# Tuning a nanobody against an azoreductase

The starting design is a 126-residue nanobody set against a largely helical surface of an FMN-dependent NADPH-azoreductase from Actinomycetes.

Target: MHTVQEPTIVGVGGTVRPDSSSERALRAVLENVRAHGARTELFTARDLGFAMYEPDLAHRCPSATAFLDAVRRADGVLISTPGYHGGLSGLLKNALDYLQDLAGDDRPYLHGRAVGCIVSAYGPQAGVTTLTSLRSTVHALRGWPTPLGVVVDSTAQPFAADGRVADRKLAAQLATVAEQVARFATAEIRTVA

Starting design: QVQLVESGGGLVQPGGSLRLSCAASGSNFRIYVMGWYRQAPGKQRELVAHIGSLGGAYYADSVKGRFTISRDNAKNTVYLQMNSLKPEDTAVYYCNEGIVIERGPGGPPLLLDESWGQGTQVTVSS

In silico complex, binder last:
Amino acid sequence: MHTVQEPTIVGVGGTVRPDSSSERALRAVLENVRAHGARTELFTARDLGFAMYEPDLAHRCPSATAFLDAVRRADGVLISTPGYHGGLSGLLKNALDYLQDLAGDDRPYLHGRAVGCIVSAYGPQAGVTTLTSLRSTVHALRGWPTPLGVVVDSTAQPFAADGRVADRKLAAQLATVAEQVARFATAEIRTVA
Amino acid sequence: QVQLVESGGGLVQPGGSLRLSCAASGSNFRIYVMGWYRQAPGKQRELVAHIGSLGGAYYADSVKGRFTISRDNAKNTVYLQMNSLKPEDTAVYYCNEGIVIERGPGGPPLLLDESWGQGTQVTVSS
Repeated sequence: MHTVQEPTIVGVGGTVRPDSSSERALRAVLENVRAHGARTELFTARDLGFAMYEPDLAHRCPSATAFLDAVRRADGVLISTPGYHGGLSGLLKNALDYLQDLAGDDRPYLHGRAVGCIVSAYGPQAGVTTLTSLRSTVHALRGWPTPLGVVVDSTAQPFAADGRVADRKLAAQLATVAEQVARFATAEIRTVA
Repeated sequence: QVQLVESGGGLVQPGGSLRLSCAASGSNFRIYVMGWYRQAPGKQRELVAHIGSLGGAYYADSVKGRFTISRDNAKNTVYLQMNSLKPEDTAVYYCNEGIVIERGPGGPPLLLDESWGQGTQVTVSS
């Protein structure tokens, strides 16, 4: 008998602009893991607007606390960022800096989690540069970047007006990253006798 | 080429049971949400149930409590256990593979249908 506990996958990303490619991609890949049977939690730009990280502050605001608690619960993580000047958005980098508060946890930072990396950029070359930077950041936070990283080329009209994934190749790539994160998460939460 | 092969259909009396199987020949079974659809004569094909690789299942209202979908990822196989069959369940049942393309707010995801089986006939009559 194989018992599978429902993994929790946390999605983090987007921009402050409504209907950004990075937010649309994040919602699509989270729906993918949910449809497969995972529990999901979503943190978009509106959820990540907390102050610049300061390690010595005594208190974190409710939104930062909610984000940190979600990462503590996460069995896997999906990150979706626009490419800004060859790297992560400042919004996303700041959110990731907050993970320093988890340094004392049993699973510090992103330890023990696969991390799916999704980048939205104008053109594939700009996307690849940002993807490399994101994967390096995940690795520094002790996360396991999935073998597939996804570049969403915003110039190729990857989404329909209503937000549906319009490109079959992109849909398959997001499904693959989703499967890689979910499979790792399931293996890490293995059934206890 | 991916092939989906259904089996297990047949003639059964009302109240009876059947178990459908669908074997997939492709290499990427786990990325697909696997589904059973049915089409009665003169009607449109309708979703019966689908199941994700982690066991997340969705059922049409007309079959909830009577049908159970399951899958075995090691054998690339999806099953539909049909209990308490009614004449209204008479249809050709199709297996399918879908890729998620949009979120569903509390309902089933929107799928891009990738592959279909040839179908298996289920007939429920006295």

Numbering runs sequentially along each chain, and residues belong to the binder unless marked as the target's. CDR1 and CDR2 gather around target His36, while CDR3 lies across the target helix containing Glu31 and the stretch from target Arg164 to Ala172.

All structures, and all verdicts on whether binding rises, falls or holds, come from computation rather than measurement. Each design modifies the baseline, the best design so far.

## Design 1

Q: Leu54 in CDR2 rests on target Pro7, His36, Gly37, Ala38 and Ala182, and Val100 in CDR3 on target Glu31 and Asn32. What do L54F and V100I do?

A: The pair is predicted to weaken binding. Phe54 keeps the same partners and Ile100 reaches target Ala35, but the pose shifts, breaking backbone hydrogen bonds from Gly55 to target His36 and Ile101 to target Val165. Extra bulk at either position could be responsible.

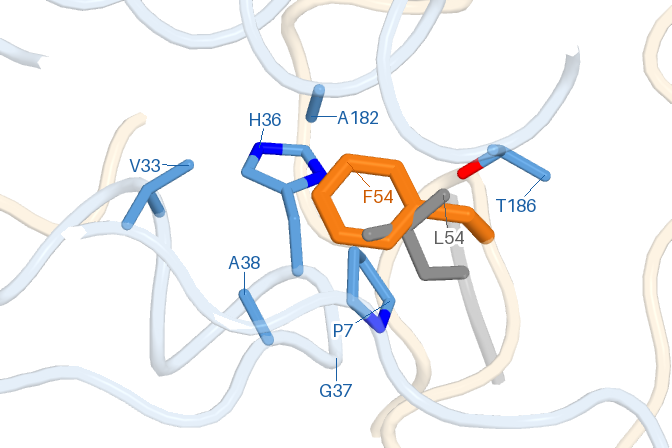
L54F near target Pro7, His36 and Ala182, with the old side chain gray, the new one orange and target residues blue. Only one of the repeated predictions is pictured each time, with dashes for its possible hydrogen bonds; the discussion ignores those that don't recur across predictions.

## Design 2

Q: Val33 in CDR1 leans on target His36. How does V33N fare?

A: It scores below the baseline. Asn33 only grazes the histidine, and Ile101 loses its backbone bond to target Val165. A polar amide probably covers the ring less well than valine's methyl groups.

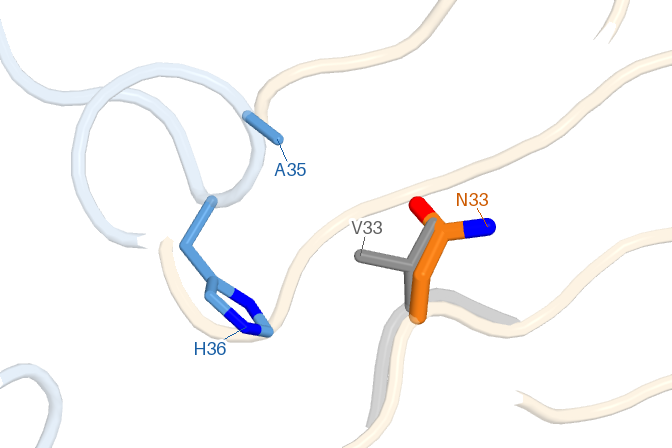
V33N beside target Ala35 and His36.

## Design 3

Q: Val100 touches target Glu31 and Asn32, and the backbone of Gly107 hydrogen-bonds to target Arg34. What follows from V100I with G107S?

A: Predicted binding diminishes sharply, and no reliable pose emerges. Isoleucine may crowd the helix, or serine may restrict a turn that needs glycine; the two effects cannot be separated.

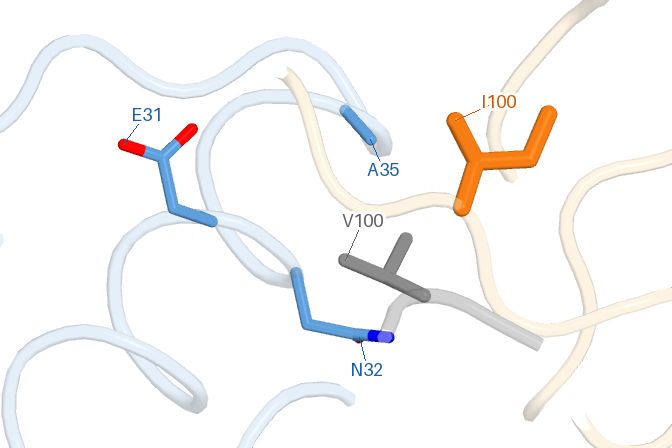
V100I with target Glu31, Asn32 and Ala35.

## Design 4

Q: Glu102 in CDR3 lies against target Arg164, close to target Asp162. What is the effect of E102T?

A: This substitution is predicted to strengthen binding, and it becomes the baseline. Thr102 still touches the arginine. Val100 gains a backbone hydrogen bond to target Asn32 and contact with target Ala35, although Ile101 loses its bond to target Val165. Removing a negative charge near the aspartate probably relieves repulsion.

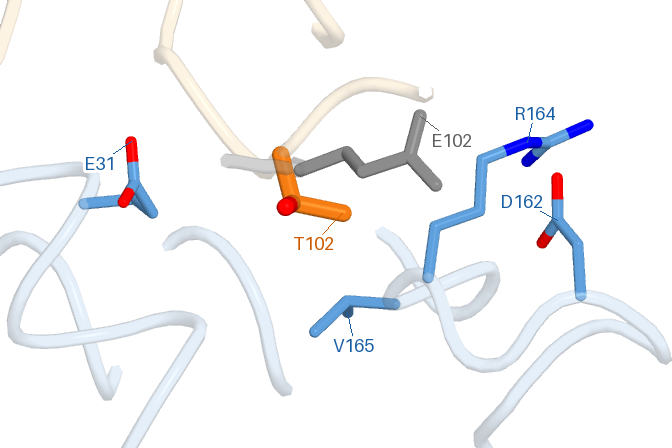
E102T among target Asp162, Arg164 and Val165.

## Design 5

Q: Tyr32 in CDR1 only brushes target His36, while Leu54 sits against target His36 through Ala38 and Ala182. How do Y32E and L54I fare together?

A: The design is predicted to bind far worse. Glu32 remains peripheral, Ile54 keeps leucine's contacts and adds target Pro7, and Arg30 slips off target Arg183. These small differences do not explain so large a drop.

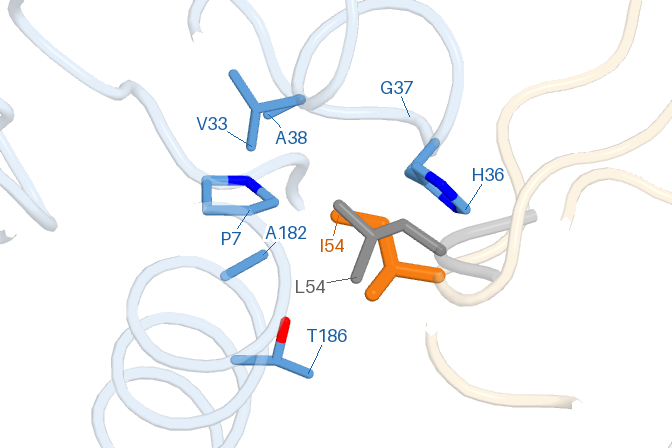
L54I with target Pro7, His36, Ala38 and Ala182.

## Design 6

Q: With Val33 still against target His36, what does V33P do?

A: Proline is computed to be strongly unfavorable, leaving no dependable pose. It lacks a backbone NH and restricts the chain, so it may distort the strand leaving CDR1.

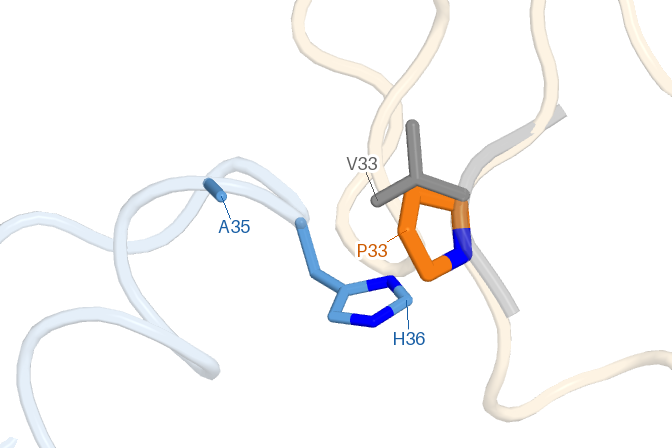
V33P laid onto the earlier design's pose, near target Ala35 and His36.

## Design 7

Q: Thr102 contacts target Arg164, which Leu110 in CDR3 just skims. What comes of T102N and L110P?

A: Predicted binding is essentially unchanged, so the baseline stays. Asn102 keeps the arginine contact and hydrogen-bonds to the backbone of target Val165, while Pro110 remains marginal. Either both substitutions matter little or their effects cancel.

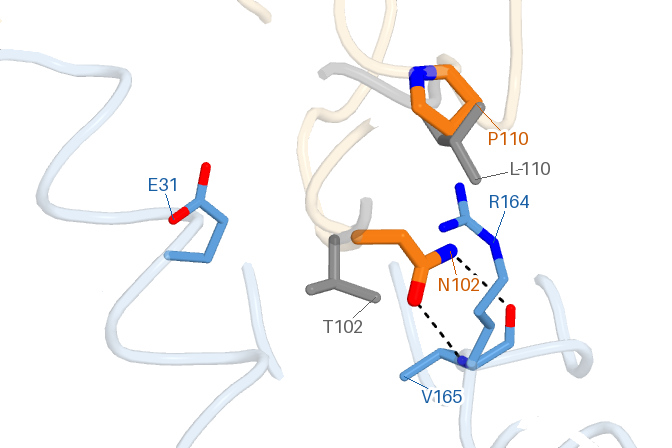
T102N and L110P around target Arg164 and Val165.

## Design 8

Q: Leu54 covers target His36 through Ala38 and Ala182, and Asp113 in CDR3 forms a salt bridge with target Arg168. What happens with L54I and D113N?

A: The design scores level with the baseline and is not adopted. Ile54 retains the patch, while Asn113 has no lasting target contact. The salt bridge seems dispensable, though a restored backbone bond from Ile101 to target Val165 may compensate. Isoleucine's tolerance here casts suspicion on Y32E in Design 5.

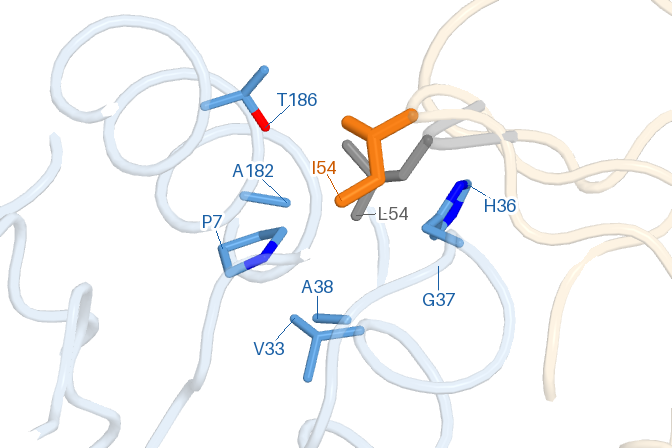
L54I facing target Pro7, His36, Gly37 and Ala182.

## Design 9

Q: Val33 touches target His36, and Ser53 in CDR2 hydrogen-bonds to it through both backbone and side chain. What do V33L and S53V do?

A: They are predicted to weaken binding greatly. Leu33 moves to target Ala35, Val53 cannot make serine's side-chain bond, and Gly55 loses its backbone bond to the histidine. The disrupted network is a likely cause, though neither substitution is isolated.

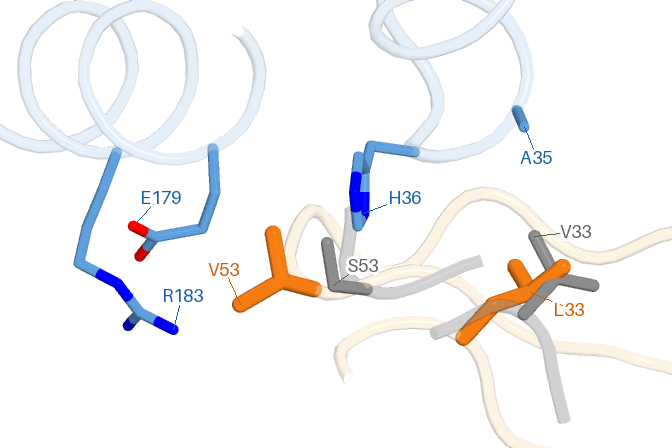
S53V and V33L near target Ala35 and His36.

## Design 10

Q: Leu54 lies between target His36 and Ala182, and Leu110 hardly reaches target Arg164. How do L54W and L110Y fare?

A: The pair scores far below the baseline. Trp54 gains target Val33, Glu179 and another hydrogen bond to the target His36 backbone, but leaves target Ala38. Tyr110 settles on the arginine. The added contacts do not account for the loss; one possibility is that tryptophan is too bulky for this site.

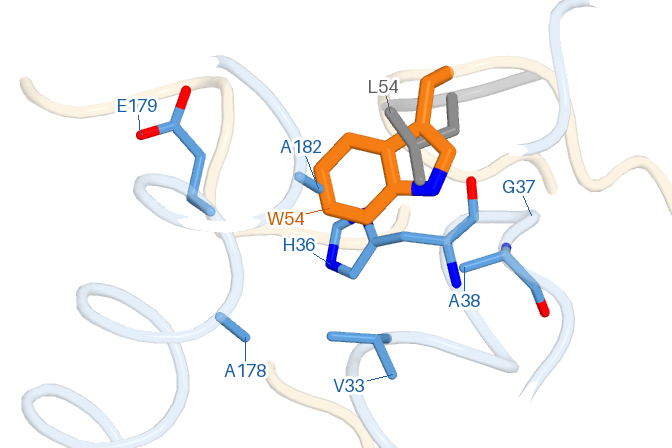
L54W among target Val33, His36, Glu179 and Ala182.

## Design 11

Q: Ile31 in CDR1 rests on target Ala175 and Glu179, and its backbone hydrogen-bonds to target His36, as does Ser53. What results from I31L with S53R?

A: The design is predicted to bind much worse and has no trustworthy pose. A long, charged arginine may not fit serine's place, and leucine's different branching could also disturb the fit.

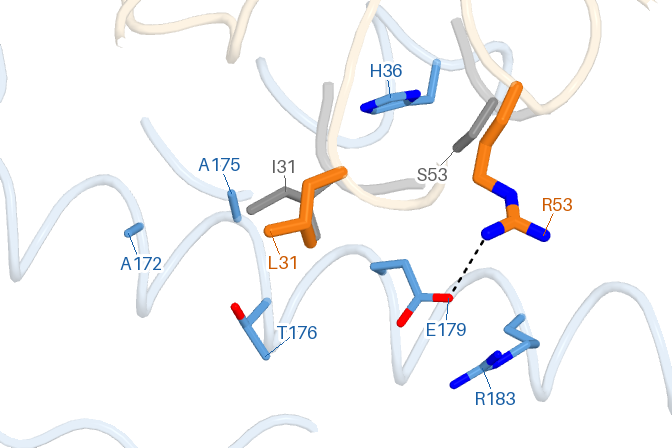
I31L and S53R with target His36, Ala175 and Glu179.

## Design 12

Q: In CDR3, Ile101 touches target Val165, and Arg103 sits near the similarly charged target Arg34. What do I101V and R103L do?

A: Together they are predicted to boost binding, and both enter the baseline. Leu103 lies against target Arg34 and Ala35, with a backbone hydrogen bond to target Glu31, while Val101 makes only light contacts. Trading repulsion for nonpolar contact plausibly helps, but valine's share is unknown.

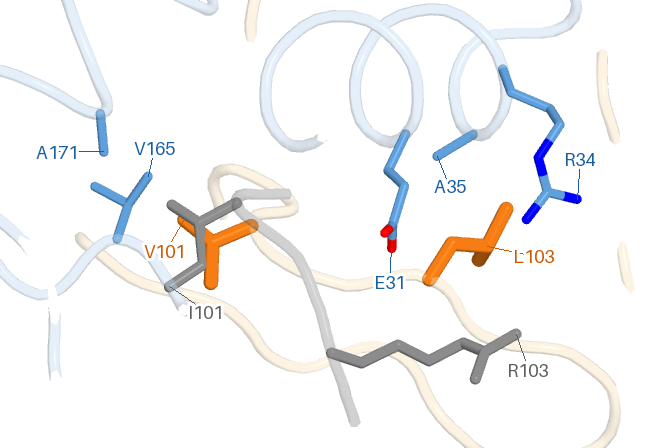
R103L and I101V, with the old binder laid onto the new pose, near target Glu31, Arg34, Ala35 and Val165.

## Design 13

Q: Gly56 in CDR2 shares a backbone hydrogen bond with target His36. What is the effect of G56A?

A: The substitution is computed to be unfavorable. Ala56 loses that bond and only skims the target, while Leu54 leaves target Ala182. The turn probably needs a backbone shape that comes most easily to glycine.

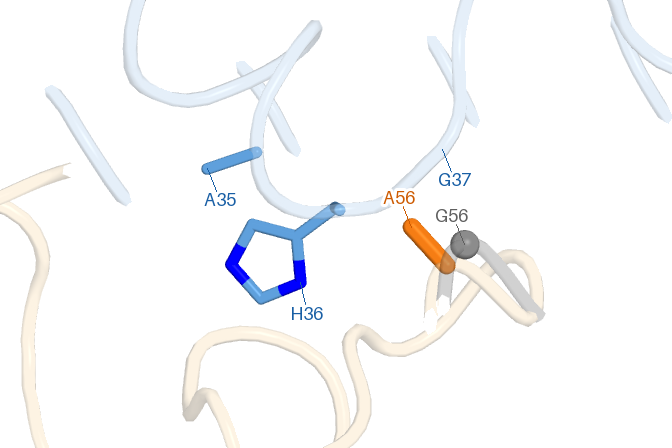
G56A beside target Ala35, His36 and Gly37.

## Design 14

Q: In the current baseline, Leu110 rests on target Arg164. How does L110N fare?

A: Asparagine is predicted to diminish binding. It scarcely meets the arginine, and Leu103 loses its contacts with target Glu31 and Ala35. Since proline was tolerated in Design 7 with little contact, the cost may come from a rearranged loop more than from lost packing.

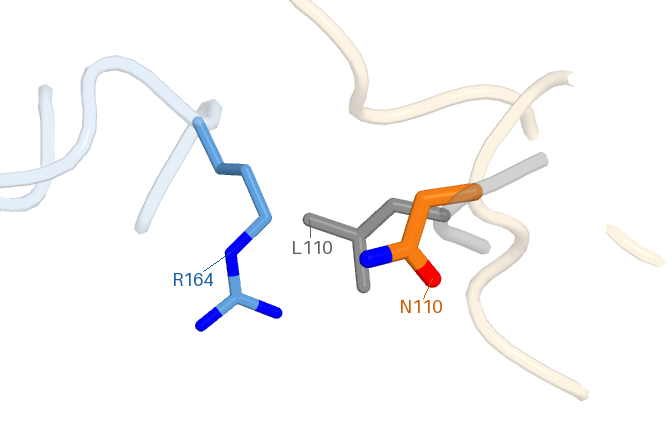
L110N next to target Arg164.

## Design 15

Q: Thr102 now only grazes target Glu31 and Arg164, and Pro108 in CDR3 has no consistent target contact. What do T102Y and P108R do?

A: The design scores above the baseline and replaces it. Tyr102 lies against target Arg164, while Arg108 finds no stable partner. An uncharged aromatic ring suits arginine's flat, positive tip, so tyrosine is the likelier contributor, though Arg108 could act through loop shape.

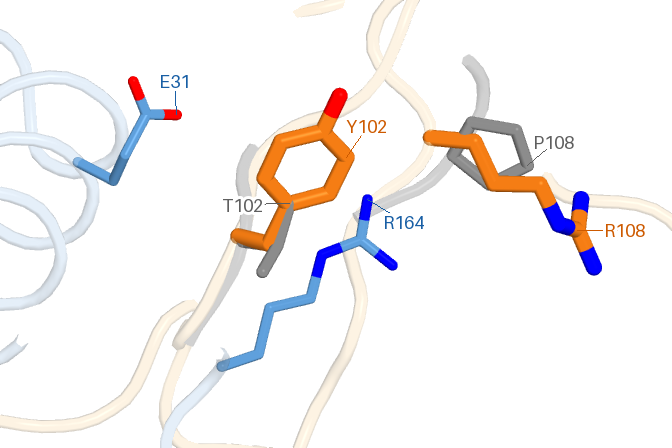
T102Y and P108R with target Glu31 and Arg164.

## Design 16

Q: In CDR3, Ile99 covers target Ala171 and Ala172, and Leu112 covers target Val165, Ala166 and Ala171. What follows from I99V and L112D?

A: Predicted binding weakens sharply. Val99 retains only target Ala171, and Asp112 abandons its patch for a salt bridge with target Arg168. An exposed ion pair apparently cannot repay the nonpolar contact lost across both positions.

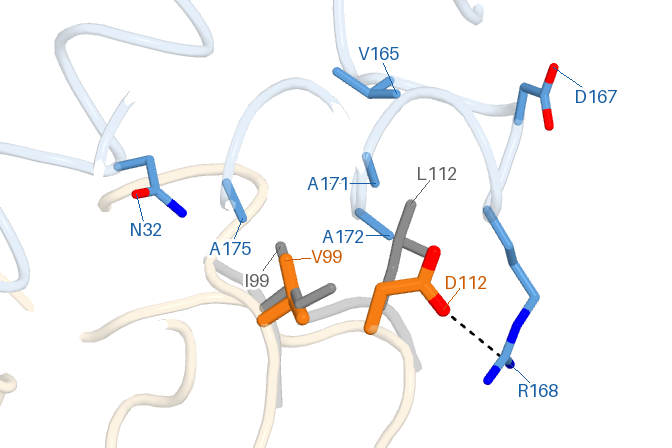
L112D and I99V near target Val165, Arg168, Ala171 and Ala172.

## Design 17

Q: Tyr32 just reaches target His36, and Leu54 fills the patch from target Pro7 to Ala182. What happens with Y32P and L54F?

A: The combination is computed to be highly unfavorable, with no credible pose. Phe54 still allowed a pose in Design 1, so proline may be deforming CDR1, although this pairing cannot establish that.

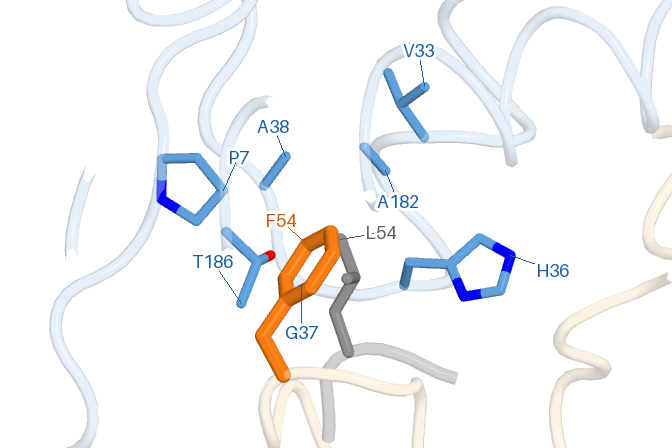
L54F with target Pro7, His36, Ala38 and Ala182.

## Design 18

Q: Gly52 in CDR2 lightly touches target Ala35 and His36. What does G52D do?

A: It is predicted to bind far worse, and no convincing pose is found. There is probably no room for a charged side chain so close to the end of the target helix.

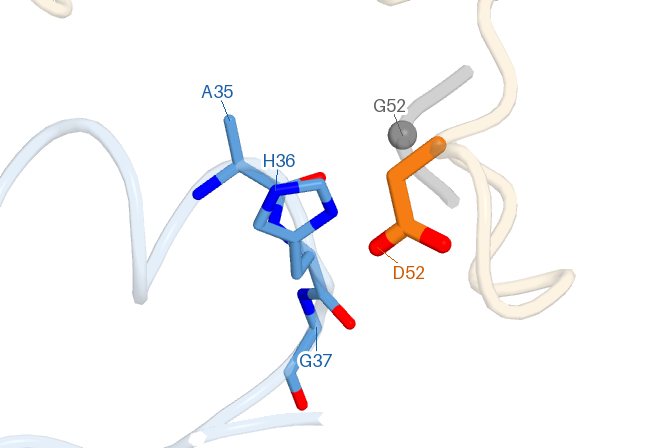
G52D near target Ala35, His36 and Gly37.

## What this target wants

The best is Design 15, which scores far above the starting design and has a confidently predicted interface. It carries I101V, E102Y (by way of threonine), R103L and P108R, all in CDR3.

Final design: QVQLVESGGGLVQPGGSLRLSCAASGSNFRIYVMGWYRQAPGKQRELVAHIGSLGGAYYADSVKGRFTISRDNAKNTVYLQMNSLKPEDTAVYYCNEGIVVYLGPGGRPLLLDESWGQGTQVTVSS

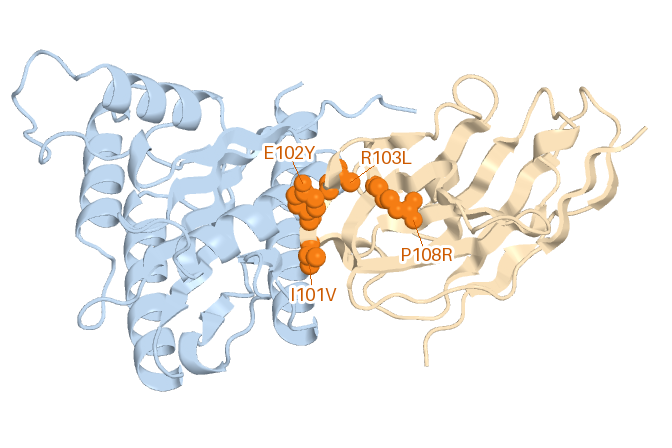
The final complex, with the target pale blue, the binder pale orange and side chains that differ from the start as orange spheres.

The predictions favor preserving the network around target His36, which takes hydrogen bonds from Ile31, Ser53, Leu54, Gly55 and Gly56. Glycine is preferred at 52 and 56, valine at 33, and leucine or isoleucine at 54. Ile31 also covers target Ala175, beside the salt bridge from Arg30 to target Glu179.

In CDR3, they favor nonpolar Ile99 and Leu112 over the target's alanine-rich patch, Val100 and Leu103 against target Ala35, and an uncharged residue at 102, with tyrosine and Leu110 meeting target Arg164. The salt bridge from Asp113 to target Arg168 appears less important.

The predictions argue against like charges near target Asp162 and Arg34, proline at 33, asparagine at 33 or 110, and trading nonpolar cover for a salt bridge. Aromatics at 54, isoleucine at 100 and replacements for Tyr32 or Ser53 also accompany predicted losses, though always alongside another substitution.